# Varying a minibinder against a PadR transcription regulator

The target is a protein containing a PadR transcription regulator N-terminal domain, and the binder is a helical minibinder of 87 residues. All structures and binding outcomes here are computed predictions, not laboratory measurements.

Target sequence: MDTEPHLKKFQKELAAGTVSLVLLAVLARSDEPLYGYQIAKRLEQTGDPLLGGRQSALYPVLRNLSAAGLAESHVEPSVAGPPRRYYRITALGRAVLDAWLATWNTTRDTVDSVLKGLPK

Starting design: GKKTKREIIEDAIKRLKKIDSPIAKEVAEELEGALENGDKKRMRKALELLWKLVKEEKSETAADLLTMLYDNLYEDVKPFFKEIFGQ

Computed backbone of the complex, before any changes:
Amino acid sequence: MDTEPHLKKFQKELAAGTVSLVLLAVLARSDEPLYGYQIAKRLEQTGDPLLGGRQSALYPVLRNLSAAGLAESHVEPSVAGPPRRYYRITALGRAVLDAWLATWNTTRDTVDSVLKGLPK
Amino acid sequence: GKKTKREIIEDAIKRLKKIDSPIAKEVAEELEGALENGDKKRMRKALELLWKLVKEEKSETAADLLTMLYDNLYEDVKPFFKEIFGQ
């Protein structure tokens, strides 16, 4: 009867498995480095259910991408506000993104094949 | 759509409650109070404490949240940031 906890769990699992792909793709589509607010805005334009729309959830993922060498960052100081950290995809990040896209396409096709017999 | 002031502040509170620090808990409490009654003194205190968390505990999470609040709520927080970062 109560489906809400199961739906929330499923949504959390999907976000955890896909957010790195989406963030890396956002960086790859940009010719300029982006800071967190700009990244969040781009996700909102695409209808972002992945992190419940919470900008604060992006920062740990961005840090993990940077620690893995898939993105790099620099800090720009501010005179009247806090410093901002800007992110850019690396050459390794672009290569990894290509591999991730292939995996995603295969995964999507597999899931869709299994699901297609279900009633709408 | 754009996120509301309430949504941004609630996002920060949720993240702060995950930090194991008395200062972070105090920041969360001040933000909760500011949200409930629009109390500008509590908002200012929260931002000061958040900056303290960045400077003294070198919290990357606090730094991220400070920039998130600044970028999303600029018109509401600009005077407090000028006082805190003052140039």

The starting design lays its helix 4 across the target. Binder residues E60, D64 and D71 pair with target arginines, while M68 rests on target Q55, S56 and Y59. On binder helix 1, D11 hydrogen-bonds to target Q55 and S56. The binder's L66, Y70, F81 and F85 gather around a target loop at P82.

Each candidate is made from, and compared with, the baseline, meaning the best design so far. Residues belong to the binder unless marked as the target's.

## 1. L66V and Y70Q

Swap in L66V and Y70Q and the binder is predicted to end up far weaker. In the baseline, both helix 4 residues lie against target P82, and Y70 also covers target G81. Less nonpolar cover for this loop may be the cause, but the candidate has no reliable pose and the two changes cannot be separated.

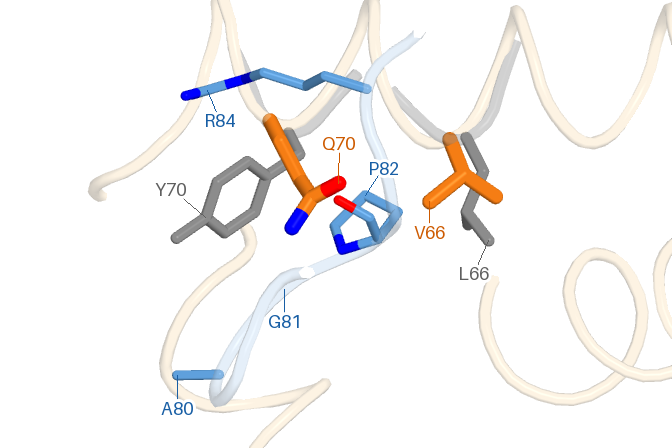
L66V and Y70Q laid onto the baseline pose, with old side chains gray, new ones orange, and target A80, G81, P82 and R84 blue. Here and below, any dashes link polar atoms that lie close in one sampled model; the text counts only contacts that most of the models share.

## 2. E60Q

With E60Q, predicted affinity falls sharply. E60, on helix 4, forms a salt bridge with target R63. Glutamine has a similar size but no charge, suggesting that the charge matters, although the candidate cannot be placed with confidence.

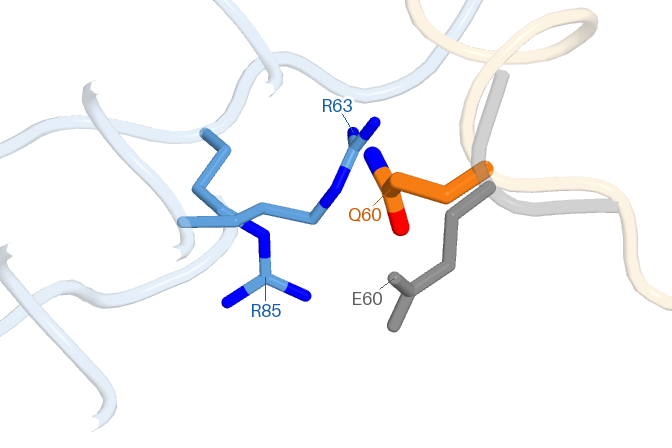
E60Q laid onto the baseline pose, beside target R63 and R85.

## 3. A63F

Our calculations indicate that A63F favors complex formation. The alanine on helix 4 makes no lasting contact, whereas phenylalanine reaches target V75, P83, R84 and R85. The ring probably helps by covering unused surface along the target's strands. E60 also switches its salt bridge from target R63 to target R85. This candidate becomes the baseline.

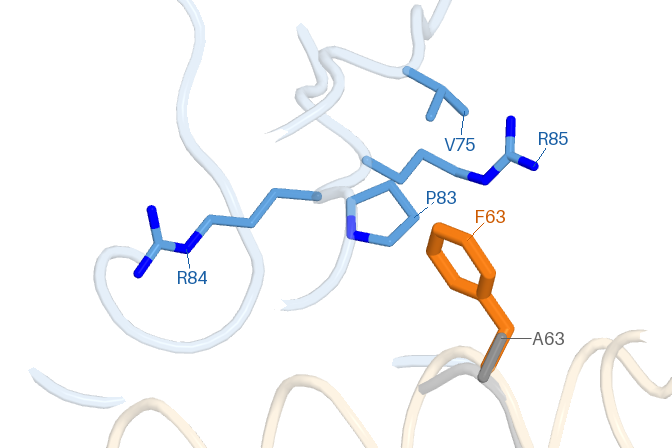
A63F with target V75, P83, R84 and R85.

## 4. K3M and R15E

The verdict on K3M with R15E is improved predicted binding. Loop residue 3 gives up a salt bridge to target E44 and a hydrogen bond to target G53, and now lies along target G53, R54 and Q55. On helix 1, residue 15 loses its hydrogen bond to target S56, but trades a like charge near target R54 for a salt bridge with it. I8 also settles against target Q55. Either change could be responsible, and both enter the baseline.

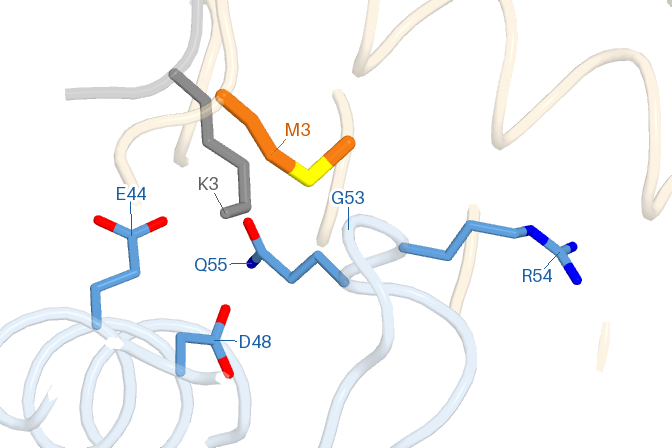
K3M with target E44, D48, G53, R54 and Q55.

## 5. I8N

Swap in I8N and the modelled binding ends up weaker. The isoleucine on helix 1 leans on target Q55, and asparagine does not hold that contact. M3 loses the same partner, and D11 loses its hydrogen bonds to the target backbone, so I8 may steady its neighbors.

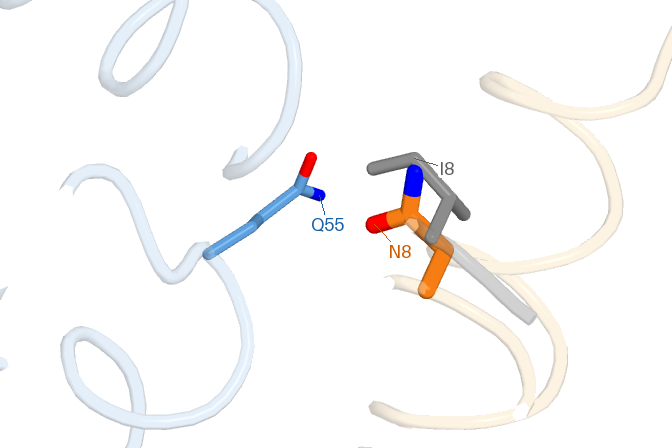
I8N with target Q55.

## 6. K18D

With K18D, predicted affinity stays about where it was. The change removes a positive charge on helix 1 near target R54, but the aspartate finds no regular partner. That repulsion seems to cost little, and the baseline keeps K18.

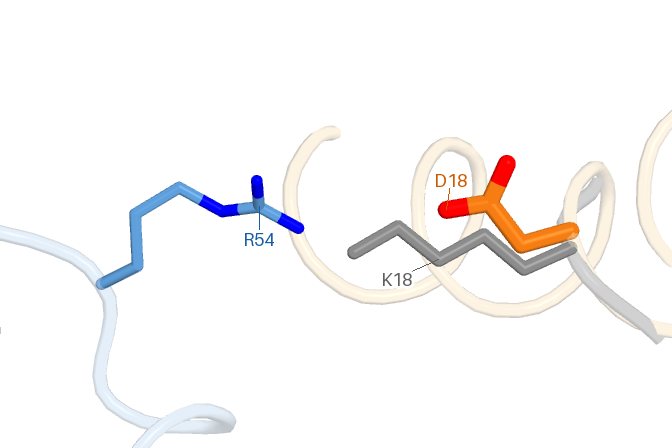
K18D with target R54.

## 7. E15R and W51Y

Our calculations indicate that E15R with W51Y disfavors complex formation. Residue 15 loses its salt bridge to target R54 and only grazes target S56 and P60. On helix 3, tyrosine fails to keep the tryptophan's contact with target P83. E60 and F63 also let go of target R85. Either change may contribute to the loss.

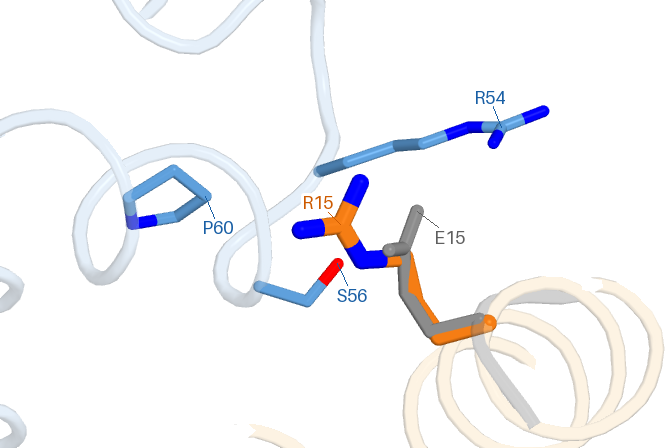
E15R with target R54, S56 and P60.

## 8. D11W and Y70E

The verdict on D11W with Y70E is greatly reduced predicted binding. Baseline D11 forms a salt bridge with target R54 and hydrogen bonds with target Q55 and S56, a network tryptophan is unlikely to reproduce. Y70E puts a charge where a ring covers target G81 and P82. Both are plausible causes, but no dependable pose emerges to check them against.

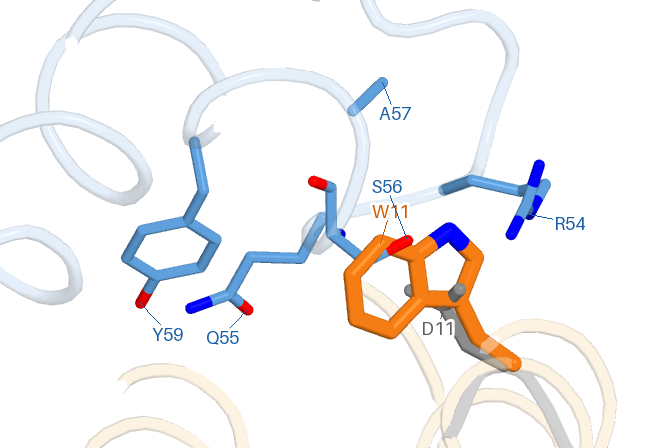
D11W laid onto the baseline pose, with target R54, Q55, S56, A57 and Y59.

## 9. W51Y and F63M

Swap in W51Y and F63M and the result is a weaker predicted binder. Residue 51 again loses target P83. Methionine at 63 keeps that proline but misses target V75, R84 and R85. This fits a preference for a broad ring at 63, though W51Y may share the blame.

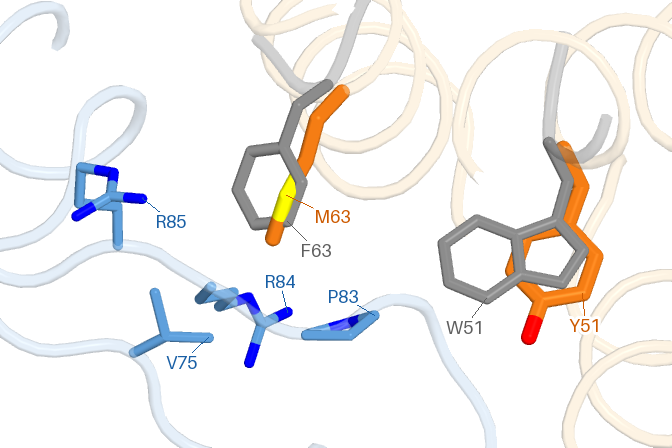
F63M and W51Y with target V75, P83, R84 and R85.

## 10. E15S

With E15S, computed affinity is essentially unchanged. Serine replaces the salt bridge to target R54 with hydrogen bonds to target R54 and S56, while E60 shifts from target R85 to target R63. A negative charge at 15 therefore appears optional when a small polar group can engage the same patch. The baseline keeps E15.

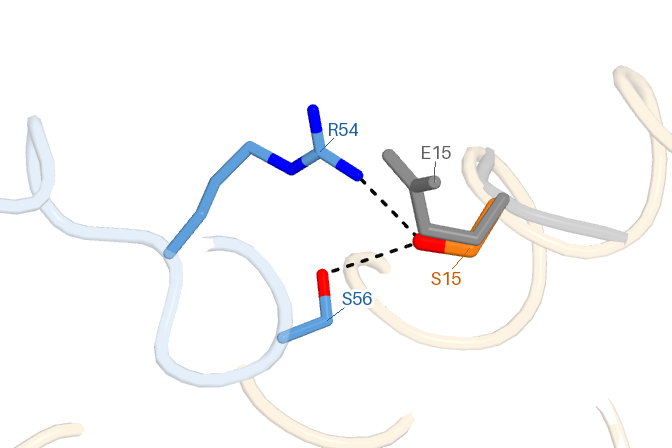
E15S with target R54 and S56.

## 11. F81A

Our calculations indicate that F81A favors complex formation. The phenylalanine on helix 5 presses on target P82, whereas alanine merely brushes target A80. The contacts do not explain the gain, though a small residue might leave the target loop more room. A81 joins the baseline.

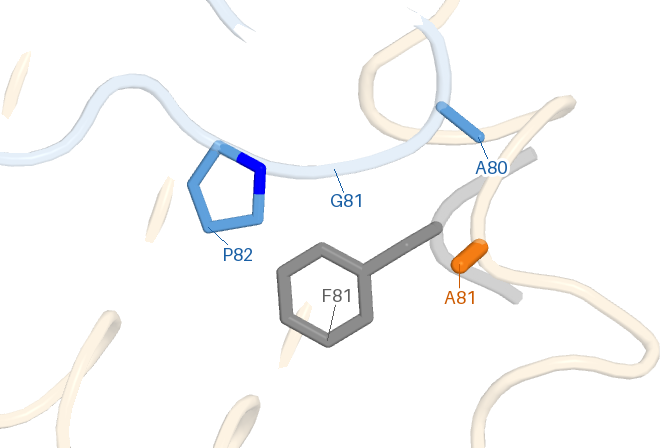
F81A with target A80, G81 and P82.

## 12. K2R and L65Y

The verdict on K2R with L65Y is reduced predicted binding. Loop residue 2 goes from glancing contact with target E44 to placing its positive charge near target K41. On helix 4, tyrosine sits against target S56, which leucine hardly reaches. Repulsion or crowding could be at work.

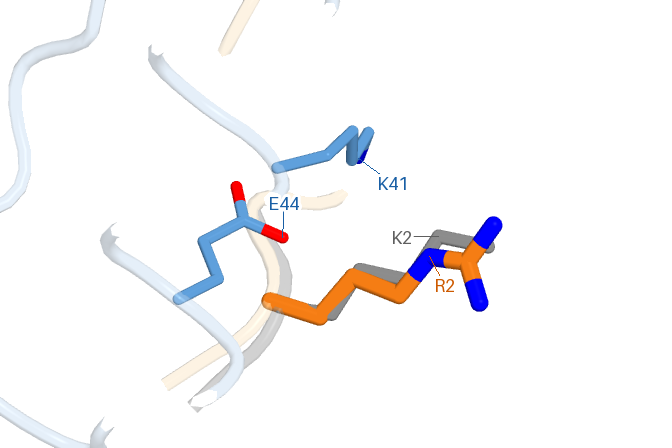
K2R with target K41 and E44.

## 13. D11Y

Swap in D11Y and the binder is predicted to be far weaker. Tyrosine still touches target S56, but the salt bridge to target R54 and the hydrogen bonds to target Q55 and S56 vanish. M3 and I8 also lose target Q55. This single change suggests that a compact carboxylate, well suited to accepting backbone hydrogen bonds, anchors helix 1.

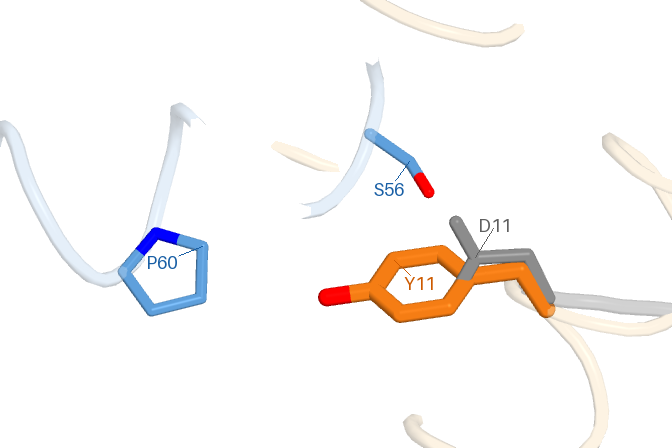
D11Y with target S56 and P60, with the baseline binder laid onto the new pose.

## 14. A81S

With A81S, predicted affinity holds roughly steady. Serine turns a faint contact with target A80 into a hydrogen bond to its backbone, perhaps gaining no more than it gives up with water. Either small residue seems acceptable, and A81 stays.

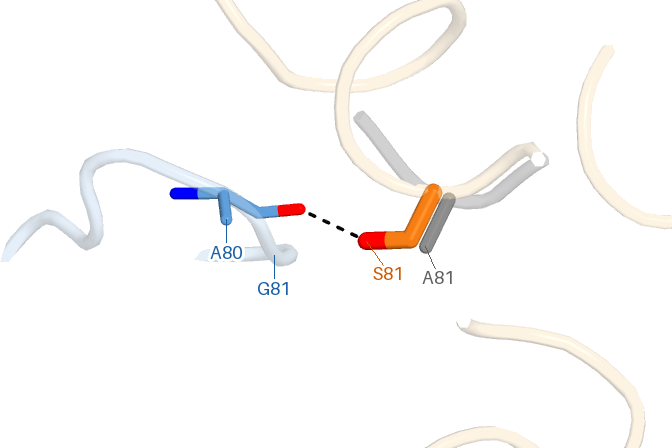
A81S with target A80 and G81.

## 15. F85P

Our calculations indicate that F85P disfavors complex formation. F85, on helix 5, covers target G81 and P82, whereas proline only skims target P83 and may also distort the helix. New contacts from A81 to target A80 and from I84 to target P82 apparently do not compensate.

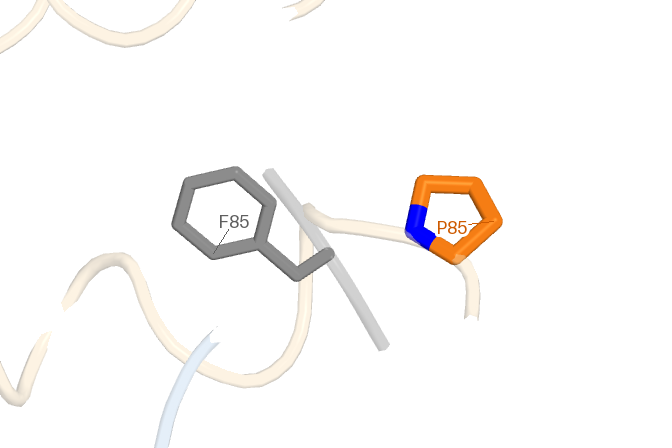
F85P, with the baseline binder laid onto the new pose and no target residue near enough to draw.

## 16. M68Y

The verdict on M68Y is reduced computed binding. Tyrosine on helix 4 meets target Q55, S56 and Y59, just as methionine does. However, M3, I8 and D11 lose packing against target R54, Q55 and S56, respectively. The stiff ring may disturb this shared patch, outweighing new contacts from E60 and T61 to target R63.

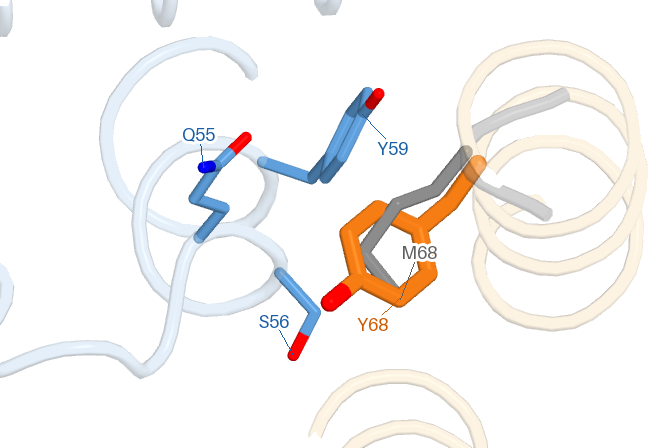
M68Y with target Q55, S56 and Y59.

## 17. F85V

Swap in F85V and predicted binding weakens. Valine still touches target G81 and P82, and Y70 gains a hydrogen bond to the backbone of target A80, so the contacts alone do not account for the drop. Together with F85P, it suggests that a flat aromatic face covers this glycine and proline better than a small side chain.

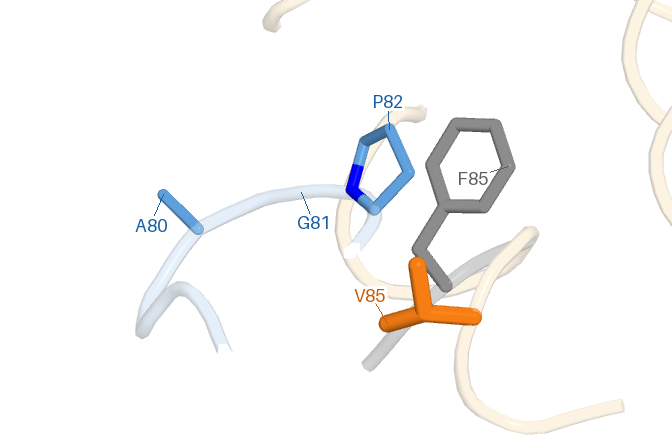
F85V with target A80, G81 and P82.

## 18. D64R and M68Q

With D64R and M68Q, modelled affinity falls steeply. On helix 4, residue 64 stays against target Y59, but reversing its charge removes the salt bridge to target R63. Glutamine at 68 retains only target Q55, and M3, I8 and D11 lose some packing nearby. Lost charge pairing and lost nonpolar contact may both contribute.

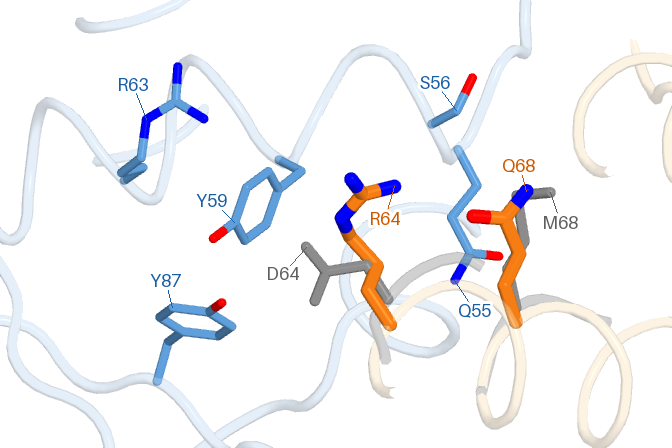
D64R and M68Q with target Q55, S56, Y59, R63 and Y87.

## 19. D11L and D71N

Our calculations indicate that D11L with D71N strongly disfavors complex formation. Leucine cannot make the polar bonds of D11. D71, on helix 4, rests on target Y37 and forms a salt bridge with target R84, which neutral asparagine cannot do. The pose is too uncertain to interpret, and since D11Y alone is so damaging, the cost of D71N remains unknown.

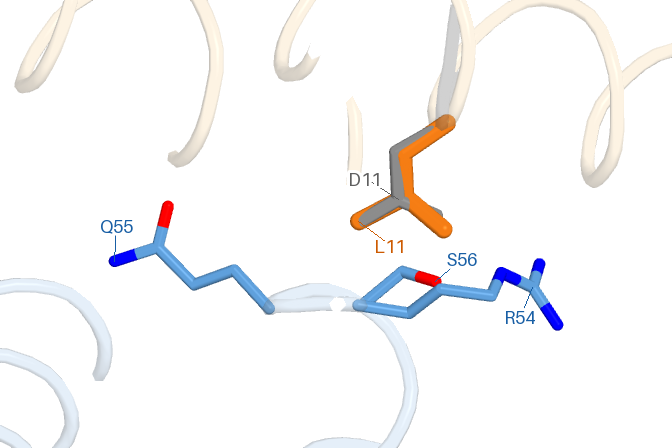
D11L laid onto the baseline pose, with target R54, Q55 and S56.

## The best design

The best design is candidate 11, which carries K3M, R15E, A63F and F81A. It is predicted to bind far better than the starting design, and its interface is modelled with confidence.

Final sequence: GKMTKREIIEDAIKELKKIDSPIAKEVAEELEGALENGDKKRMRKALELLWKLVKEEKSETAFDLLTMLYDNLYEDVKPFAKEIFGQ

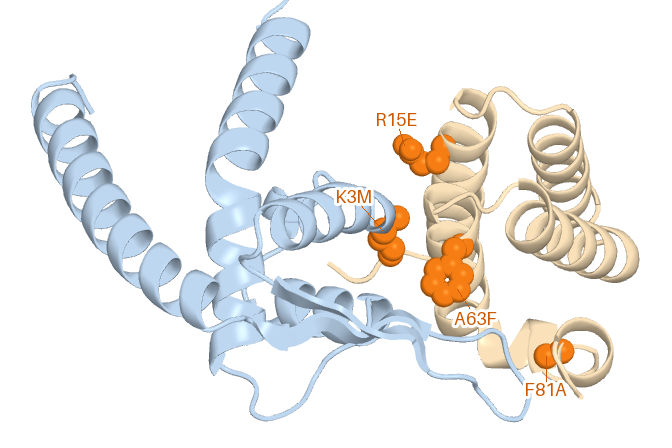
The final complex, with the target pale blue, the binder pale orange, and side chains that differ from the start as orange spheres.

## What this target wants from a binder

At target R54, Q55 and S56, the predictions favor aspartate at binder position 11, supported by nonpolar I8 and flexible M68. Tyrosine at 11 or 68 and asparagine at 8 are best avoided. M3 and E15 help as a pair, and serine serves about as well at 15.

Facing target R63, R84 and R85, the predictions favor an acidic helix 4. The evidence is clearest for E60, since D64 and D71 are changed only alongside other residues. Phenylalanine at 63 is preferred to alanine, probably because it reaches the target's strands.

Around the target loop at G81 to P83, the predictions favor aromatic F85 over valine or proline, and paired changes suggest keeping W51, L66 and Y70. Position 81 is the exception among these large side chains, where the predictions favor a small alanine or serine over phenylalanine.